Mutating an antibody Fv against a PTS EIIA type-2 domain-containing protein

The target is a PTS EIIA type-2 domain-containing protein from an Actinomycetes bacterium.

Target sequence (residues unprefixed): MLIYKDNIFIDPAINNRQELFDLFNKKLFKKGFVKKGFYRALIERERSYPTGLCVENINIALPHTNPDMVIRETVAVATVKSPVSFGKMGDPDSTIGVSIIFLLLIKNKKAKFYHNLLNKIKNSDILHKIYESDNSQALCLLLIKLLNT

Starting Fv (heavy chain H:, light chain L:, each numbered sequentially): VH: EVQLQESGPSLVKPSQTLSLTCSVTGDSVTNGFWSWIRKFPGNKLEYMGYIDDDGSTDYHPSLKSRISITRDTSKNQHYLQLSSVTTEDTATYYCANHGLQYWGEGTLVTVSA VL: DIVLTQSPATLSVTPGDSVSLSCRASQSIFNLLHWYQQKSHESPRLLIKYASNLLSGIPSRFSGSGSGTDFTLSINSVETEDFGMYFCQQSEDDPYTFGGGTKLEIK

A model of the two together, with the target as the first chain:
Amino acid sequence: MLIYKDNIFIDPAINNRQELFDLFNKKLFKKGFVKKGFYRALIERERSYPTGLCVENINIALPHTNPDMVIRETVAVATVKSPVSFGKMGDPDSTIGVSIIFLLLIKNKKAKFYHNLLNKIKNSDILHKIYESDNSQALCLLLIKLLNT
Amino acid sequence: EVQLQESGPSLVKPSQTLSLTCSVTGDSVTNGFWSWIRKFPGNKLEYMGYIDDDGSTDYHPSLKSRISITRDTSKNQHYLQLSSVTTEDTATYYCANHGLQYWGEGTLVTVSA
Amino acid sequence: DIVLTQSPATLSVTPGDSVSLSCRASQSIFNLLHWYQQKSHESPRLLIKYASNLLSGIPSRFSGSGSGTDFTLSINSVETEDFGMYFCQQSEDDPYTFGGGTKLEIK
């Protein structure tokens, strides 16, 4: 899995989930990671299958789309000082304020990758290190470690 | 709170280059996209282009041959240059942040001999 | 370019009336449609993002609806400070484009 510093956003200037997904879409489409229509696909899937989750006393989200929208596999990450509202996984009528967003660009074995990622983050303090990072290069190295071990 | 302020000449002669400065406070010009928009007489708004956080730009196709958007991160400013202006470039020019939520006050630029 | 067509061009109303302003896109833009108010000698003021998300500080009498190609800005019980120009703007495709505007004026 290749991880790119340019797909890491530390406290970006956004106010809600739609602005965050819009930012992800504009950056990733311009750089050739996703197909046109990715924003709509992301919004609609998160509405139908919310990904908000509390792990290690940090609320995270793991948004993703159908694989056919992905050109190049990667993970994009945003950390936010002001929590962004996401629907809670398994409870679409509840919301939680999310501080770390892992945007998953996965073409193959999506379910296996997703479950492996969840297992890795709940058995370490890596989320707190990610949240506290103020340097996109350092955060990129943390993500490489997380995703490739 | 994010604040933006345009500055530059109010009168430019045809064939000259229009140059405007947007001064930003309350956010960094390296955070997100920074845009220029103009409003023609008759209330027509035109999105001219933007500079993003990595310094790359994207311009309206009709302006691509004569527009330049740049920035100076040490001054927290971004700039518009529009070359070879004509009277059809007379407009109020605005700078705005990513998402077009925060706009400058606008500056009227008249192109006249 | 995606063309946004606003109608009517002018809407004359009495304070207290409820109104709807239309914006139609030349192709689907999903929910990537935003609404602005501009009063004389002021900068545009963002009212609604993503068709229906009312910005903080905007009065609740403003609401937005629609998806795809047809969008509506509604004002329930127009107040005197609401008169001015209203513009829609799309962010689905580059370049971003604006509608031609609707002038809301006192009858």

All structures and binding outcomes here are computed predictions, and none has been measured.

1. The first design puts tryptophan in place of L:Phe30, which lies against the target's Tyr39, Arg40, Ile43 and Glu44, and phenylalanine in place of L:Leu32, which also meets Tyr39. The modelled interaction gets much weaker, so the starting Fv remains the template, the best design so far. No reliable binding pose emerges. Two larger side chains may crowd this helix, but their effects cannot be separated.

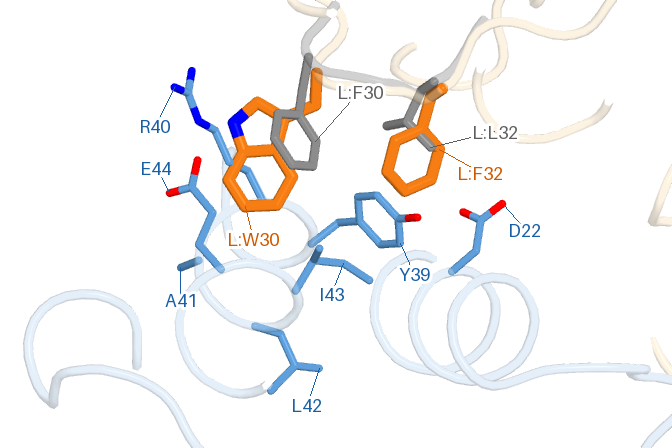
Tryptophan at L:30 and phenylalanine at L:32, overlaid on the template's pose near Tyr39, Arg40 and Ile43, with old side chains gray, new ones orange and target residues blue. Each close-up shows one of several predicted models, with close polar atoms joined by dashes; some don't hold up in repeat predictions, and the text doesn't count them.

2. Next come leucine in place of H:Asn31, serine in place of H:Thr57 and arginine in place of L:Ser28. The originals only graze the target, at Asp11 to Ala13, Lys30 and Arg40 respectively. The result is a far weaker modelled interaction, and the template stays. With no trustworthy pose, repulsion between the new arginine and Arg40 is only a guess.

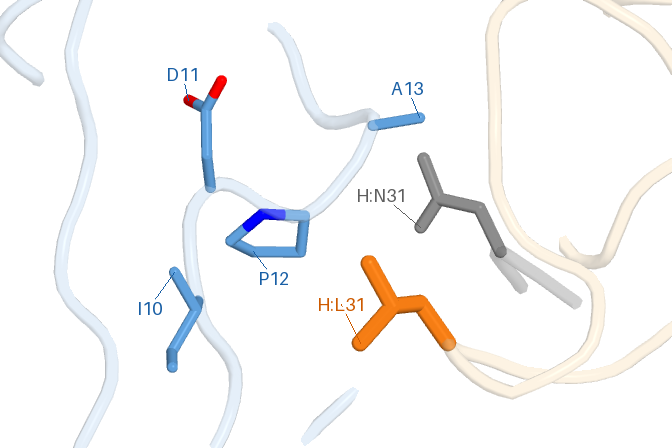
Leucine at H:31 beside the target's Asp11, Pro12 and Ala13.

3. Serine goes in place of H:Asp53, which forms a salt bridge with Lys27. The modelled interaction is about unchanged, and the mutation is not kept. Serine hydrogen-bonds to the same lysine, suggesting that a charge is dispensable here.

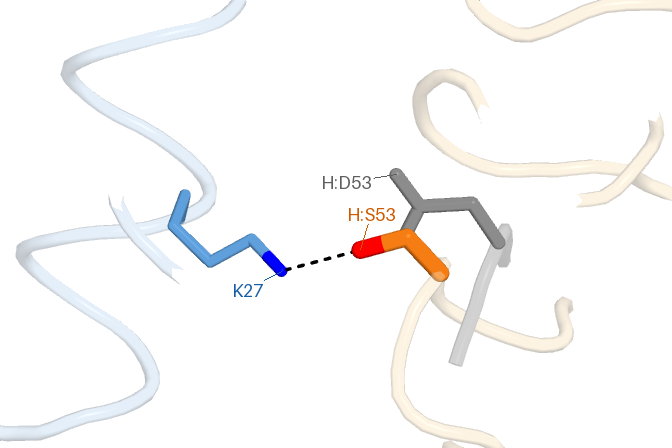
Serine at H:53 with the target's Lys27.

4. This design has tyrosine in place of H:Thr57, which brushes Lys30. The modelled interaction holds level, so threonine stays. The tyrosine is just as peripheral, and a new hydrogen bond from H:Tyr50 to Lys30 brings no evident benefit.

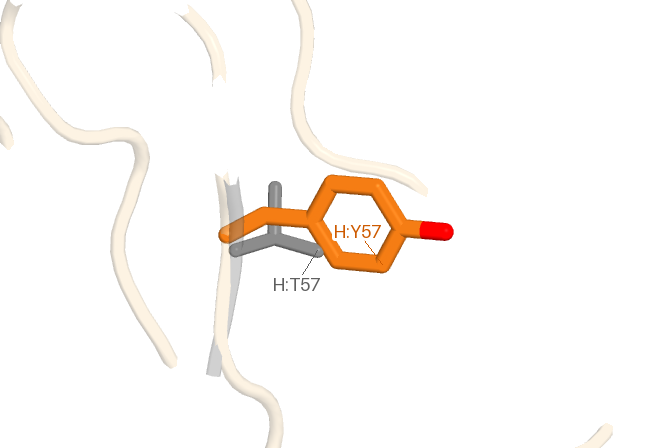
Tyrosine at H:57, with no target residue near enough to draw.

5. Arginine is tried in place of H:Asn31, which skims Asp11, Pro12 and Ala13. The modelled interaction gets stronger, and this becomes the template. Arginine forms a salt bridge with Asp11, hydrogen-bonds to its backbone and rests against Ala13. Its reach and positive charge probably suit this loop well enough to outweigh a lost salt bridge between H:Asp54 and Lys31.

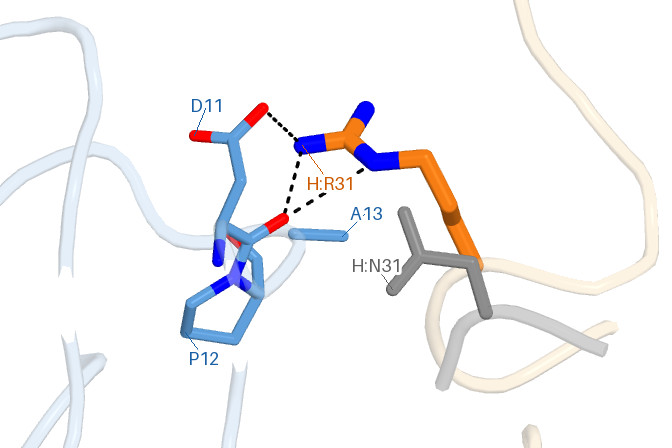
Arginine at H:31 with the target's Asp11, Pro12 and Ala13.

6. Aspartate in place of H:Ser56 comes with threonine in place of H:His98. In the template, the old residues lightly touch Lys30 and Ala13 respectively. The pair strengthens the modelled interaction, and both are carried forward. Their own contacts remain faint, but the backbone of H:Thr57 gains a hydrogen bond to Lys30, while L:Phe30 loses its packing with Glu44. A small shift in fit may be responsible, though neither mutation can be credited alone.

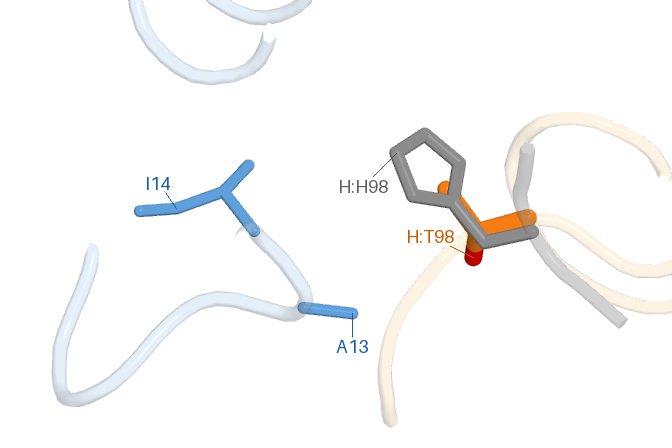
Threonine at H:98 near the target's Ala13 and Ile14.

7. The light chain takes phenylalanine in place of L:Leu32, leucine in place of L:Tyr50 and arginine in place of L:Tyr96. L:Leu32 contacts Tyr39, and L:Tyr96 hydrogen-bonds to Lys26. L:Tyr50 lies across Gln18, Glu19 and Asp22, with a hydrogen bond to Asp22. The modelled interaction weakens sharply, and the design is dropped. Its pose is uncertain, but leucine cannot supply the tyrosine's hydrogen bond, and arginine may repel Lys26.

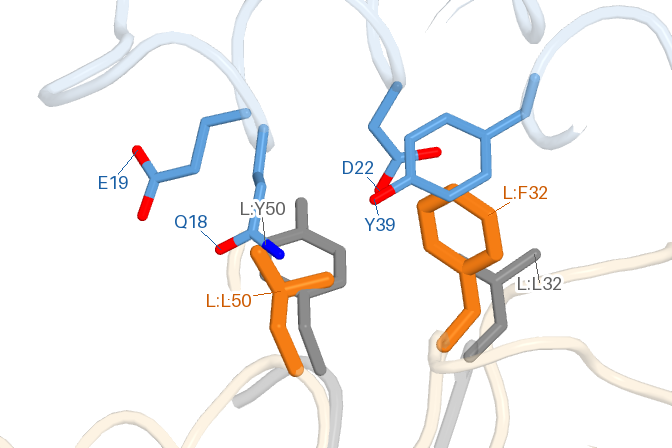
Phenylalanine at L:32 and leucine at L:50, overlaid on the template's pose near Gln18, Glu19, Asp22 and Tyr39.

8. Here the mutations are proline in place of H:Asp53, methionine in place of L:Phe30 and serine in place of L:Tyr50. The aspartate pairs with Lys27, the phenylalanine covers Tyr39, Arg40 and Ile43, and the tyrosine meets Gln18, Glu19 and Asp22. A much weaker modelled interaction leaves the template as it is. No dependable pose is found, plausibly because both aromatic rings are gone, although proline could also distort its loop.

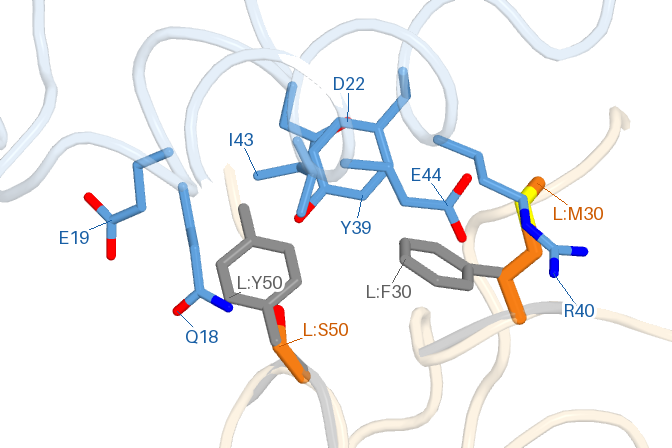
Methionine at L:30 and serine at L:50, overlaid on the template's pose near Glu19, Asp22, Tyr39 and Arg40.

9. This design combines leucine in place of H:Asp53, aspartate in place of L:Glu92 and glutamate in place of L:Asp94. H:Asp53 bridges to Lys27, L:Glu92 grazes Lys36, and L:Asp94 has no lasting contact. There is little change in the modelled interaction, and nothing is kept. Leucine packs against Phe9, L:Asp92 gains a salt bridge and a backbone hydrogen bond to Lys36, and L:Glu94 brushes Lys30. H:Arg31 and H:Asp56 also gain polar contacts, but H:Tyr50 loses its packing and L:Tyr96 its hydrogen bond at Lys26, so gains and losses may cancel.

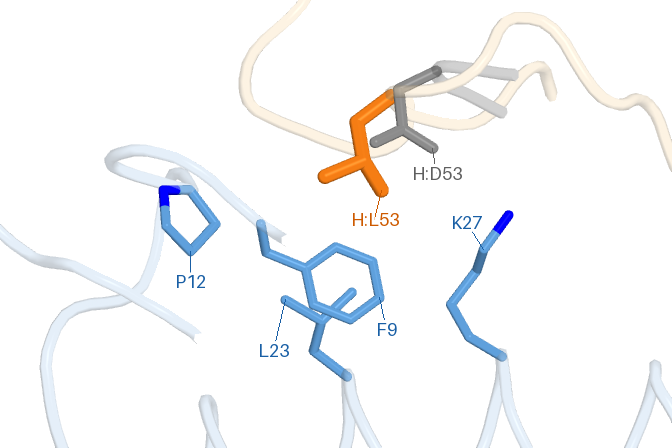
Leucine at H:53 among the target's Phe9, Pro12, Leu23 and Lys27.

10. Isoleucine goes in place of L:Phe30, which sits on Tyr39, Arg40 and Ile43, and asparagine in place of L:Tyr50, which sits on Gln18, Glu19 and Asp22. The modelled interaction becomes far weaker, and both are discarded. The Fv cannot be placed with confidence. Presumably these smaller side chains cannot replace the broad ring surfaces.

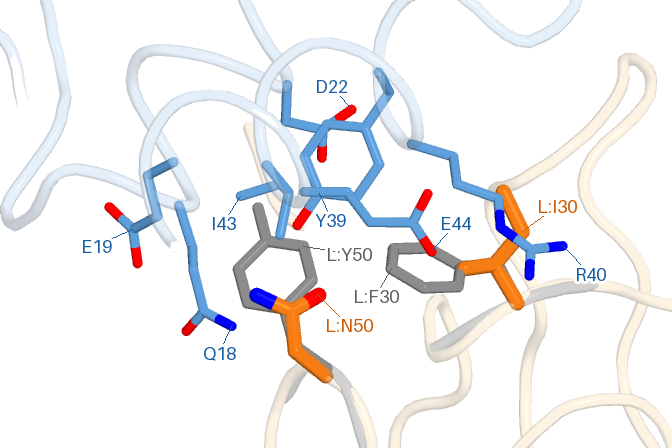
Isoleucine at L:30 and asparagine at L:50, overlaid on the template's pose near Gln18, Asp22, Tyr39 and Ile43.

11. Aspartate in place of L:Glu92, which skims Lys36, and glutamate in place of L:Asp94, which has no steady partner, now come without the heavy-chain mutation. The modelled interaction stays about the same, and the template stands. L:Asp92 again forms a salt bridge with Lys36, L:Glu94 stays free, and L:Tyr96 settles against Lys26. The added ion pair may do little more than repay the cost of shedding water.

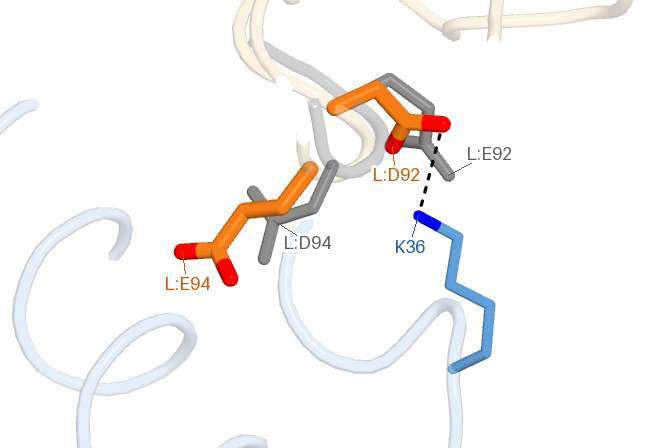
Aspartate at L:92 and glutamate at L:94 with the target's Lys36.

12. Glutamine in place of H:Trp34 joins leucine in place of H:Asp53 and aspartate in place of L:Glu92. The tryptophan has no consistent target contact, H:Asp53 pairs with Lys27, and L:Glu92 brushes Lys36. The modelled interaction comes out stronger, and all three enter the template. H:Leu53 lightly touches Phe9, Pro12 and Leu23, while L:Asp92 makes its salt bridge and backbone hydrogen bond to Lys36. H:Arg31 adds packing against Asp11 and a backbone hydrogen bond with Ala13, although H:Asp56 nears the like-charged Asp6 and L:Phe30 slips off Ile43. Since the leucine and aspartate bring no gain in design 9, H:Gln34 may help indirectly, but it makes no steady contact and is never tested alone.

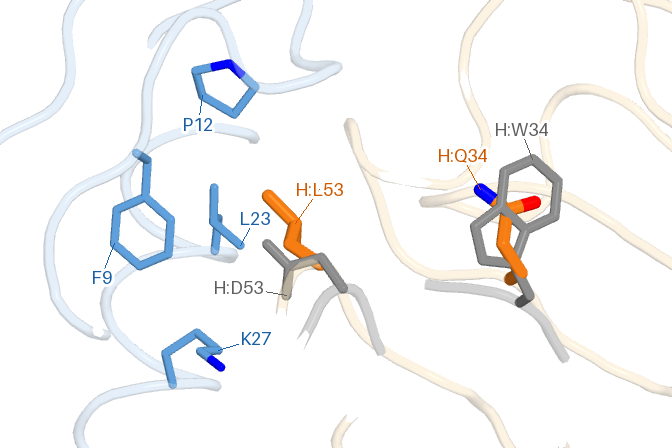
Leucine at H:53 and glutamine at H:34, with the target's Phe9, Pro12, Leu23 and Lys27.

13. The heavy chain takes serine in place of H:Gly32, phenylalanine in place of H:Leu53 and proline in place of H:Asp54. The glycine grazes Ala13, and the leucine grazes Phe9, Pro12 and Leu23. The aspartate lies against Asp6 and forms a salt bridge with Lys27. Together they weaken the modelled interaction and are set aside. Phenylalanine packs more fully on that hydrophobic patch and other contacts appear, including a salt bridge from H:Asp56 to Lys27, while serine and proline hardly touch the target. The contacts do not readily explain the result; losing glycine or adding proline may strain the loops.

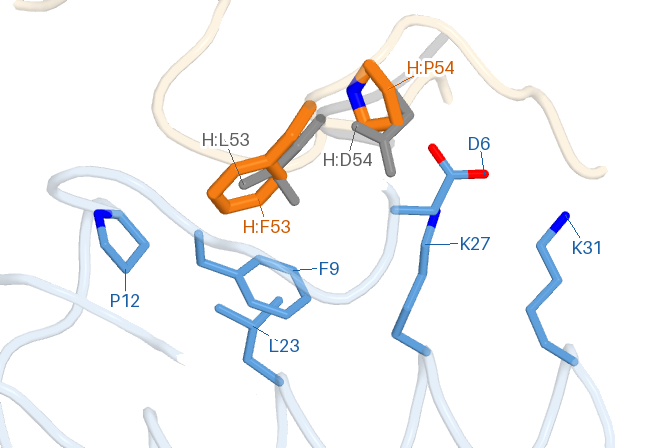
Phenylalanine at H:53 and proline at H:54 near the target's Asp6, Phe9, Pro12, Leu23 and Lys27.

14. Glutamine goes in place of L:Phe30, which now rests on Tyr39 and Arg40. The modelled interaction gets weaker, so phenylalanine stays. Glutamine only skims Gly37 and Arg40, and L:Asp92 loses its backbone hydrogen bond to Lys36. This lone mutation suggests that a flexible polar side chain cannot match the ring's packing.

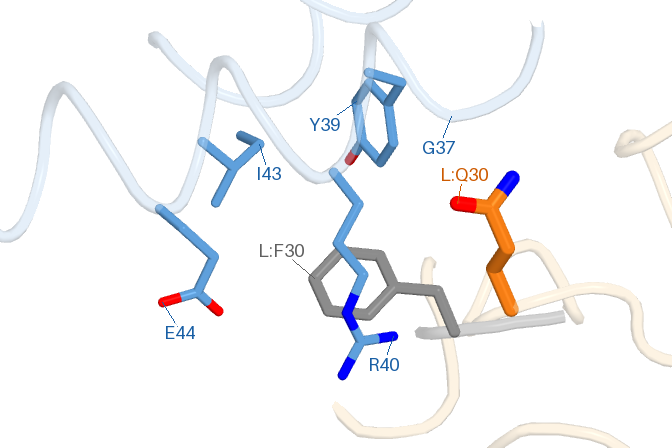
Glutamine at L:30 near the target's Gly37, Tyr39 and Arg40.

The best overall is design 12, with a confidently predicted interface and a much stronger modelled interaction than the starting Fv. It carries H:Arg31, H:Gln34, H:Leu53, H:Asp56, H:Thr98 and L:Asp92.

Final sequence: VH: EVQLQESGPSLVKPSQTLSLTCSVTGDSVTRGFQSWIRKFPGNKLEYMGYIDLDGDTDYHPSLKSRISITRDTSKNQHYLQLSSVTTEDTATYYCANTGLQYWGEGTLVTVSA VL: DIVLTQSPATLSVTPGDSVSLSCRASQSIFNLLHWYQQKSHESPRLLIKYASNLLSGIPSRFSGSGSGTDFTLSINSVETEDFGMYFCQQSDDDPYTFGGGTKLEIK

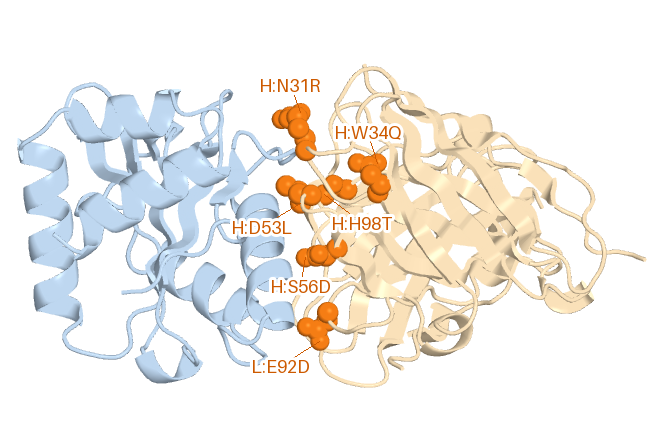
The final complex, with the target pale blue, the Fv pale orange and side chains that differ from the start as orange spheres.

For this target, the predictions favor aromatic rings against its helices: phenylalanine at L:30 on Tyr39 and Arg40, and tyrosine at L:50 on Gln18, Glu19 and Asp22. L:Leu32 on Tyr39 and L:Tyr96 on Lys26 also look worth keeping, though they, like L:Tyr50, are only changed in combination. Arginine at H:31, reaching Asp11, is the one gain traced to a single mutation.

The favored design also meets the target's lysines with aspartates: H:52 and H:54 at Lys27, H:58 at Lys30, H:56 at Lys31, and L:92 and L:93 at Lys36. Extra salt bridges do not reliably improve predicted binding, and H:53 tolerates serine or leucine. The predictions argue against replacing the light-chain rings and, less certainly, against enlarging L:Leu32 or putting proline at H:53 or H:54.